Substitutions in a minibinder against a BLUF domain-containing protein

The target is a BLUF domain-containing protein from Sphingomonas citricola.

Target sequence: MHRLIYVSRSLIAGLPDAVAEIVERSAVRNATAGVTGMLWHDGGHFIQALEGDVDAVAATFGRIMDDPRHTAIDIVANRAIARPMFGAWSMIQADESKVGTESAVFLYGLTHDQDTPGKRRMREVLREAFEA

Starting binder sequence: SKEIEELKKDVKELKKLAKELIEILESFKPSKDFQDFWEAFFDELPDDEELVKKKFKEFIELLKKEKKQ

Computed backbone of the complex, before any changes:
């Protein structure tokens, strides 16, 4: 079981229907590939976690890297895991709801294993989600 | 509209606890063992929002106690 997390700059800020479409289409593809995860979007950034078999995650991420709806992609976690945290969802959108807040805190803590530029970038993006 | 106001209040409180938690975390040195602990904490979170807020408050107090030592 493998987990990959990235942060990127969104090119579809202010287009919530476009984000919902990404989530819906990703859920269909992920179900077929045995990949689970979540997508977080704050209007300026994407953060996504992908969990599954290492080859399935890599193939999924390959398609994500070529997606024109974002750019400036940083991988912030890429490791083996014992069990998935998003295993109930082929893809779920994290938003400003309760689930979104819990997901953002979870992702924030996951960057607290070391101090790299990409992890600092992701923490800064997530920290802004907690400002009123 | 009453349900909407309750939801906004609940989300605002949870966001405040979340901000306090991450601020405390920033005062600790990063470690790889932390990820296993963090995953275990979230794996045990209940579905009930009030219990989640209680768990966040308890965790904040635990971290404050650890920092004092």
């Amino acid at each position: 079981m493998h987990r990959l997390i990235y942060v990127s700059r969104s090119l579809i800020a202010g287009l919530p229907d476009a984000v919902a479409e990404i989530v819906e289409r990703s859920a269909v593809r992920n179900a077929t590939a045995g990949v689970t995860g979540m997508l977080w979007h704050d209007g300026g950034h994407f953060i996504q976690a992908l969990e599954g078999d290492v080859d399935a995650v890599a193939a999924t991420f390959g398609r994500i890297m070529d997606d024109p709806r974002h750019t400036a992609i940083d991988i912030v976690a890429n490791r083996a895991i014992a069990r998935p945290m998003f295993g109930a969802w082929s893809m779920i959108q994290a938003d400003e709801s309760k689930v979104g807040t819990e997901s953002a805190v979870f992702l924030y803590g996951l960057t607290h294993d070391q101090d790299t530029p990409g992890k600092r970038r992701m923490r800064e993006v997530l920290r802004e989600a907690f400002e009123a | 509209s009453k349900e909407i106001e309750e939801l906004k209040k609940d989300v605002k409180e949870l966001k405040k606890l979340a901000k306090e938690l991450i601020e405390i975390l920033e005062s600790f040195k990063p470690s790889k063992d932390f990820q296993d602990f963090w995953e275990a904490f979230f794996d045990e979170l209940p579905d009930d929002e009030e219990l989640v807020k209680k768990k966040f408050k308890e965790f904040i107090e635990l971290l404050k106690k650890e920092k004092k030592q």

All structures and outcomes here come from computed predictions of the interface, not from measurements of binding.

What happens when P30S alters the loop after the binder's first helix? The substitution is predicted to be harmless, but brings no gain, so the starting design stays. Pro30 rests against the target's His112 and Gln114, whereas serine touches Asp113, and the binder's Ser31 loses a backbone hydrogen bond to His112. This loop seems to tolerate some rearrangement.

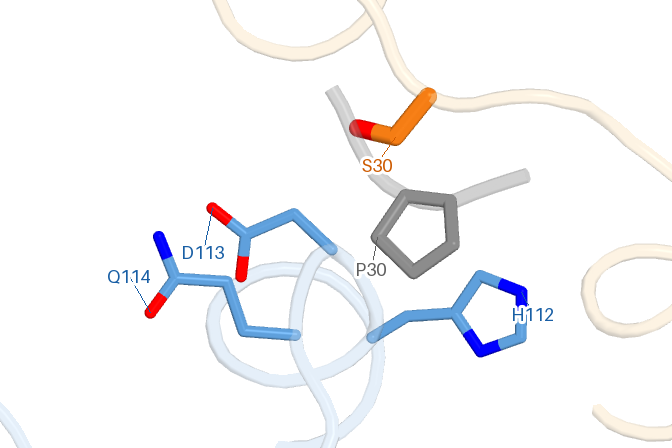
P30S beside the target's His112, Asp113 and Gln114, with the old side chain gray, the new one orange and target residues blue. Throughout, dashed lines are the polar contacts of just the one model drawn; the discussion ignores those that don't recur across predictions.

How does the binder fare with I22K and E26S in the first helix and F42K in a loop? It scores far below the starting design and is dropped. Ile22 lies against the target's Tyr108 and Phe130, Glu26 bonds to Tyr108 and Arg127, and Phe42 covers Met85, Val105 and Phe106. The variant has no reliable modelled placement. Putting charges against nonpolar surfaces while removing a salt bridge could explain this, but no single substitution can be blamed.

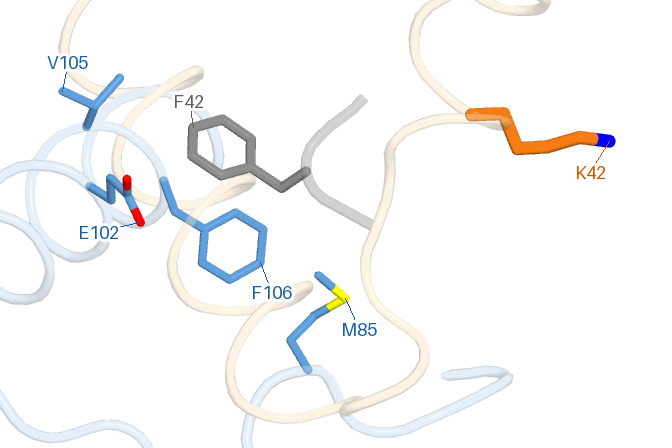
F42K, laid onto the earlier design's pose, with the target's Met85, Glu102, Val105 and Phe106.

What does W38F do in the second helix? It is predicted to be helpful and gives the new best design so far. Tryptophan packs against the target's Val105, Phe106, Gly109 and Leu110 and hydrogen-bonds to the Phe106 backbone. Phenylalanine gives up that bond but keeps the packing, while the binder's Leu21 and Ile22 now reach Val105. The smaller ring may let the first helix settle closer.

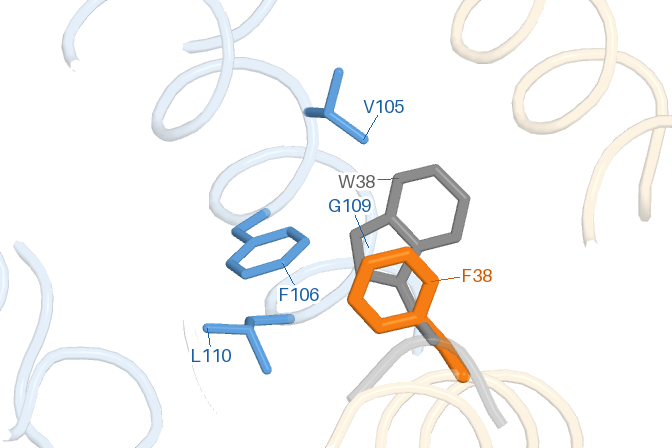
W38F with the target's Val105, Phe106, Gly109 and Leu110.

How does V52K, in the third helix, compare? The variant is a much poorer predicted binder and is set aside. Val52 sits against the target's Glu102. Lysine keeps that contact and adds a salt bridge, but also brings its positive charge near the target's Lys98, while the binder's Glu49 ends up near Glu102. These repulsions, with packing lost elsewhere, probably outweigh the new ion pair.

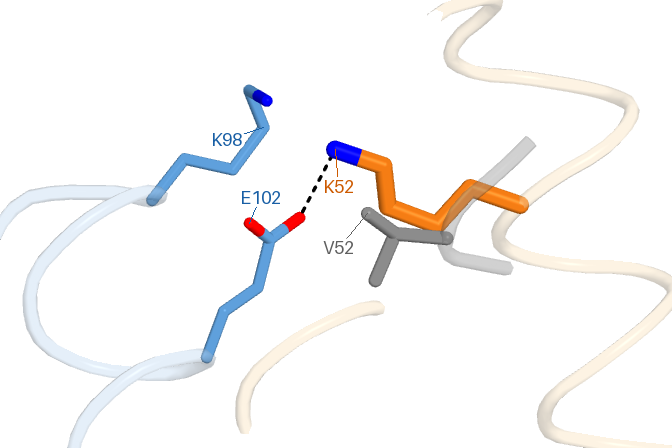
V52K with the target's Lys98 and Glu102.

What follows from K15R in the first helix? It scores about level with the best design so far and is not kept. Lysine leans on the target's Thr101, whereas arginine lies against Phe130 and hydrogen-bonds to the backbones of Ala129 and Phe130. Extra hydrogen bonds need not improve a prediction, perhaps because water satisfies such groups equally well.

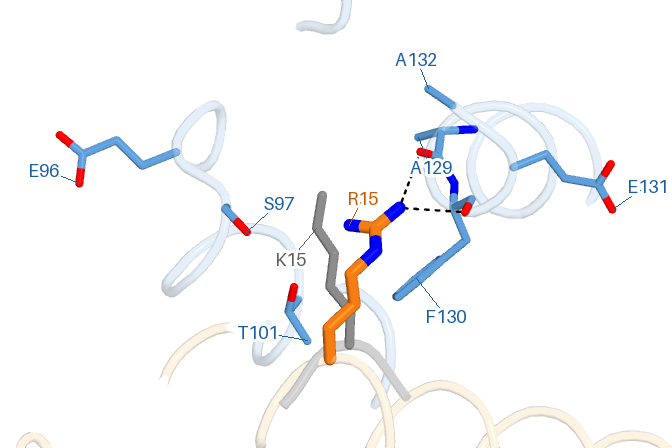
K15R with nearby target residues, including Thr101, Ala129 and Phe130.

What is the effect of F38S in the second helix? This step is predicted to be very harmful and is discarded. Phe38 covers the target's Val105, Phe106, Gly109 and Leu110, and with serine the binder cannot be placed with confidence. A small polar side chain presumably leaves this hydrophobic patch unfilled. Since nothing else changes, position 38 stands out as an anchor.

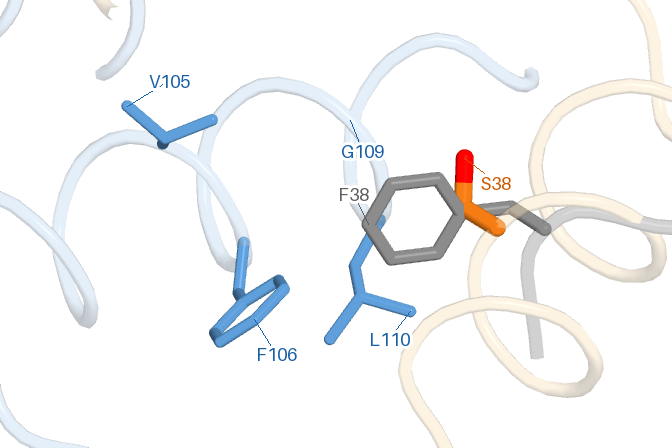
F38S with the target's Val105, Phe106, Gly109 and Leu110.

And what about F38I at the same position? It scores below the best design so far, so phenylalanine stays. Isoleucine still touches the target's Phe106 and Gly109 but misses Val105 and Leu110, and the binder's Ser31 and Leu45 lose backbone hydrogen bonds to the target. Being hydrophobic seems insufficient without the reach of a flat ring.

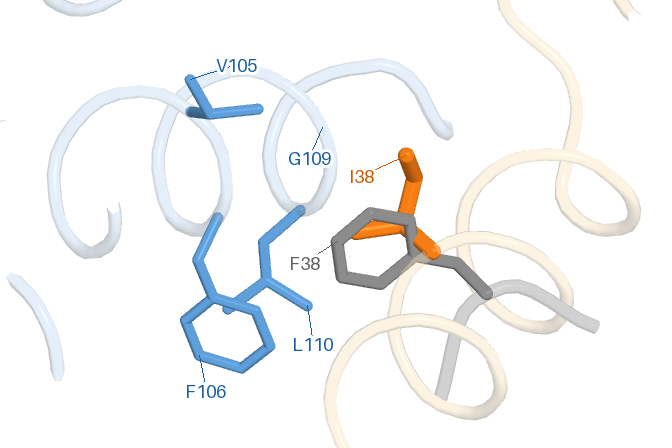
F38I with the target's Val105, Phe106, Gly109 and Leu110.

Where does E49D, in the third helix, leave the design? The prediction is essentially unchanged, and the substitution is not adopted. Both acids pack against the target's Lys98 and form a salt bridge with it, though aspartate also sits near the like-charged Glu102. Either length appears to serve.

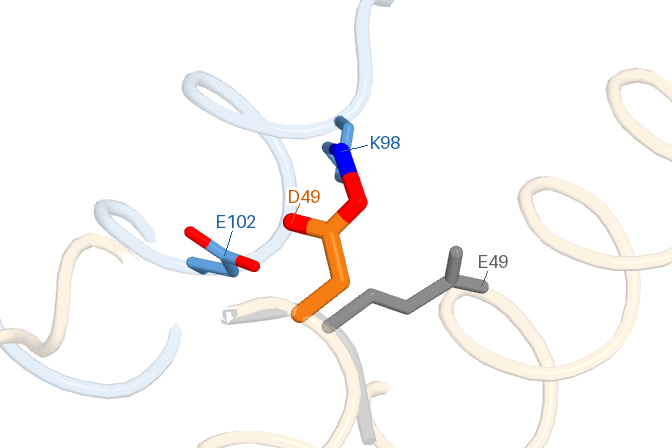
E49D with the target's Lys98 and Glu102.

What comes of L14V in the first helix? The result is a poorer predicted binder, and leucine is retained. Leu14 spans the target's Lys98, Thr101 and Glu102, whereas valine no longer reaches Lys98. Shorter reach and valine's weaker preference for helices may both contribute.

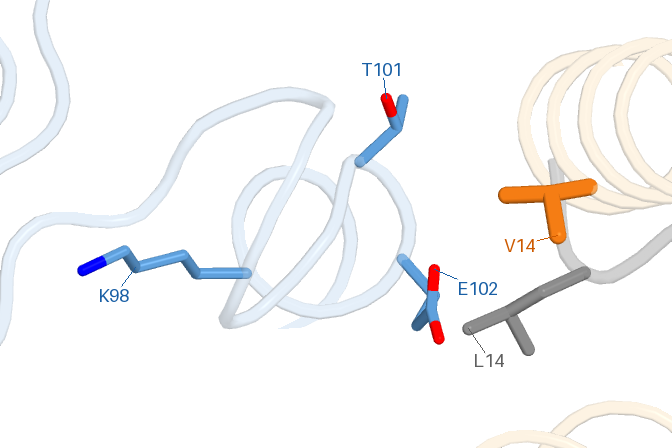
L14V with the target's Lys98, Thr101 and Glu102.

How does Q35V play out in the second helix? It scores above the best design so far and is carried forward. Gln35 hydrogen-bonds to the target's Arg79 and the Leu110 backbone, and packs against Leu110 and Asp113. Valine loses the bonds, keeps the packing and adds His112. A compact nonpolar group may suit this spot better than a flexible amide.

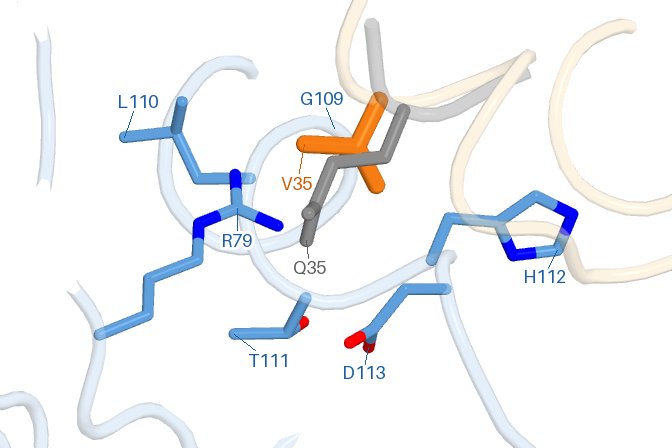
Q35V with nearby target residues, including Arg79, Leu110, His112 and Asp113.

What do K15R, I22F and L25I do together in the first helix? The combination is predicted to be helpful, and all three are kept. Lys15 only grazes the target, while arginine packs on its Phe130 and bonds to the Ala129 backbone. Phe22 retains isoleucine's contacts with the target's Val105, Tyr108 and Phe130 and adds Ala104. Ile25 loses leucine's contact with the target's Tyr108 but keeps the packing and backbone bond with His112. The binder's Glu26 also gains bonds to the target's Tyr108 and Arg123. K15R alone made little difference earlier, and fuller packing at position 22 is a plausible cause, but this step cannot assign the credit.

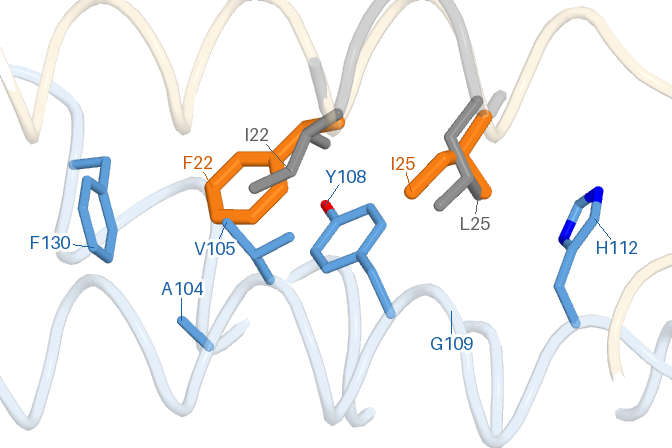
I22F and L25I with nearby target residues, including Ala104, Val105, Tyr108, His112 and Phe130.

What happens with the loop substitutions F28P and D47L alongside E39D in the second helix? The variant scores far below the best design so far and is abandoned. Phe28 makes a backbone hydrogen bond to the target's His112, Glu39 pairs with Arg3 and Arg79 and touches Met85 and Leu110, and Asp47 has no consistent partner. After the substitutions, no dependable arrangement emerges. Proline might distort the loop, or aspartate might fall short of the arginines, but their effects cannot be separated.

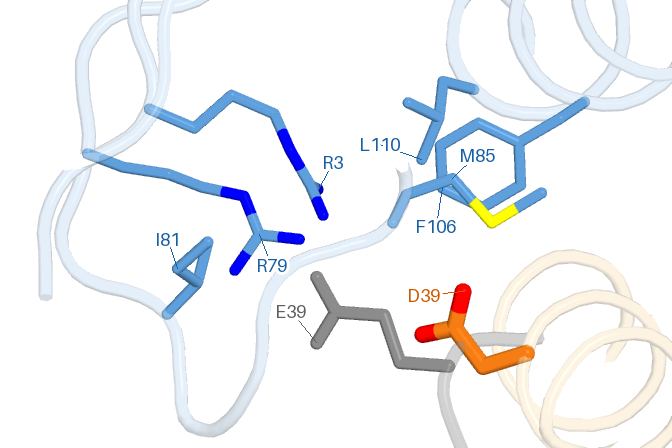
E39D with nearby target residues, including Arg3, Arg79, Met85 and Leu110.

How does the loop after the second helix respond to F42H? The substitution is predicted to be harmful and is left out. Phe42 rests on the target's Phe106. Histidine keeps this contact and adds packing and a hydrogen bond to the backbone of Met85, while the binder's Glu26 loses some packing. The local contacts do not explain the decline, though burying a more polar ring may carry a cost.

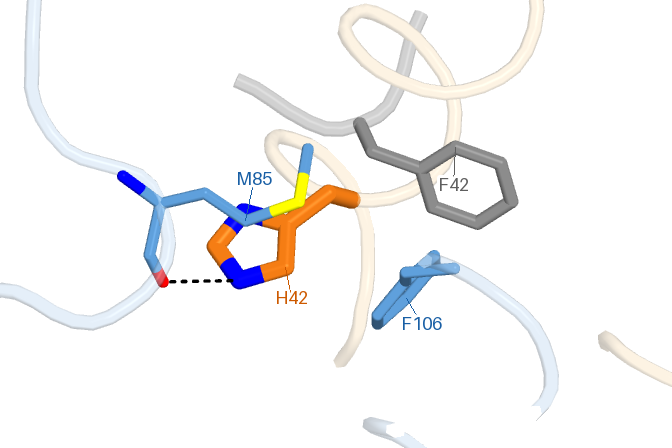
F42H with the target's Met85 and Phe106.

What does F38I do now that other positions have changed? Again it makes a poorer predicted binder and is not kept. Of the patch that phenylalanine covers, isoleucine now touches only the target's Gly109, and the binder's Leu45 again loses its backbone bond to the target's Met85. The preference for the ring holds in both backgrounds.

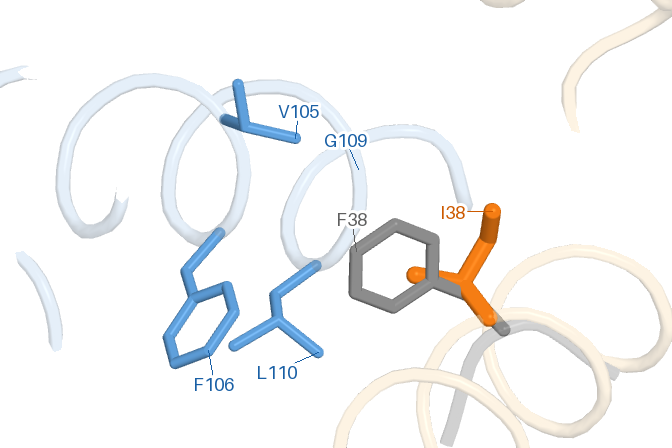
F38I in the updated binder, with the target's Val105, Phe106, Gly109 and Leu110.

What results from V11L in the first helix, D47S in a loop and F56Y in the third helix? Together they score above the best design so far and are adopted. Position 11 shifts from the target's Lys98 to Ser97, and Ser47 brushes Lys98 where aspartate had no lasting contact. Tyr56 keeps phenylalanine's packing on the target's Val105 but loses Glu102 and Phe106. The binder's Arg15 gains the target's Thr101, while Glu49 loses its salt bridge. These contacts offer no clear reason for the gain, and none of the substitutions is tested alone.

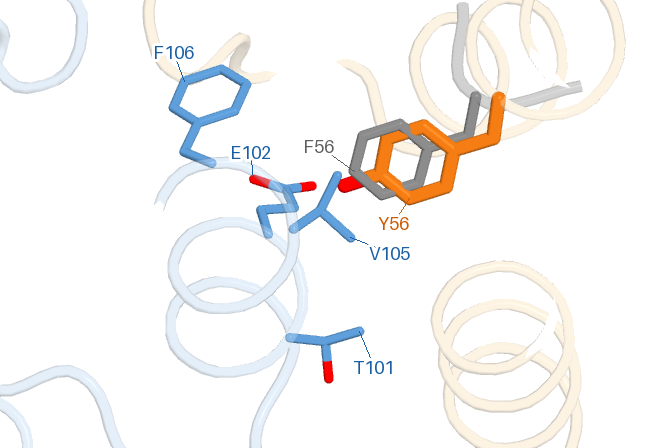
F56Y with the target's Thr101, Glu102, Val105 and Phe106.

How do F22R, D36S and Y56S, one in each helix, affect the design? They are predicted to be severely harmful and are rejected. Phe22 fills the surface formed by the target's Ala104, Val105, Tyr108 and Phe130, Asp36 pairs with Arg79, and Tyr56 lies on Val105. The variant's position on the target is uncertain. Losing aromatic packing and a salt bridge together is a likely cause, though their shares are unknown.

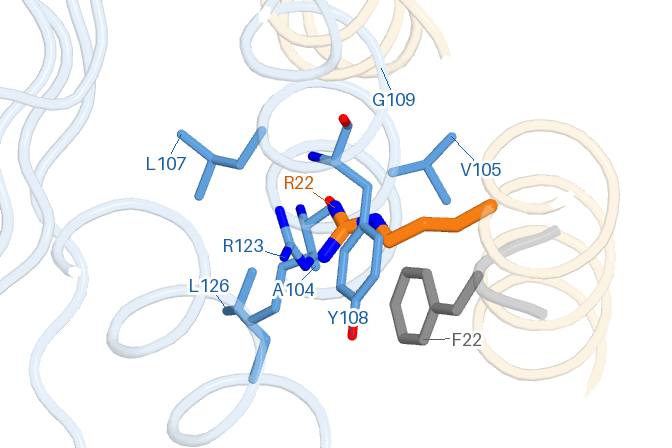
F22R, laid onto the earlier design's pose, with target residues including Ala104, Val105, Tyr108 and Arg123.

The best design overall carries V11L, K15R, I22F, L25I, Q35V, W38F, D47S and F56Y. It scores far above the starting design, with a confidently predicted interface.

Final binder sequence: SKEIEELKKDLKELRKLAKELFEIIESFKPSKDFVDFFEAFFDELPSDEELVKKKYKEFIELLKKEKKQ

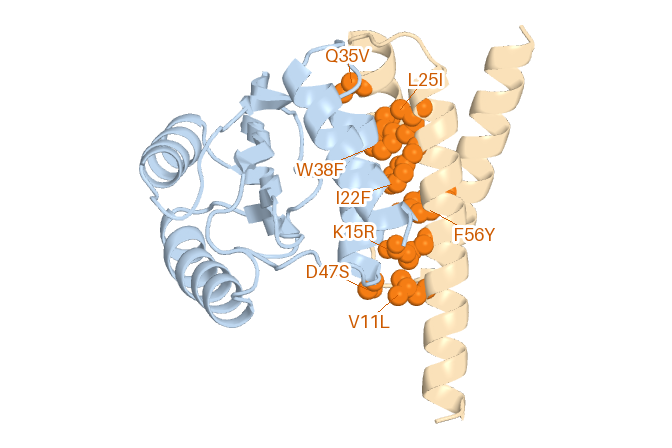
The whole final complex, with the target pale blue, the binder pale orange and side chains that differ from the start as orange spheres.

The predictions favor a binder that covers the target's helical surface from Ala104 to Leu110, together with Phe130, using well-fitted nonpolar side chains. Binder position 38 is the clearest anchor, where phenylalanine beats tryptophan, isoleucine and serine. Leucine is preferred to valine at 14, valine to glutamine at 35, and phenylalanine to histidine at 42. Aromatic rings at 22 and 56 fit this picture, although they are tested only in combinations.

Around this core, the best model pairs the binder's Glu26 with the target's Arg123 and Arg127, Asp36 with Arg79, Glu39 with Arg3 and Arg79, and Asp43 with Arg83. Binder loops make backbone hydrogen bonds to the target's Met85, His112 and Asp113, while binder positions 15, 30 and 49 tolerate the alternatives tried. The predictions argue against lysine at 52, against placing charged or small polar groups on the hydrophobic core, and against trading good packing for an extra hydrogen bond or salt bridge.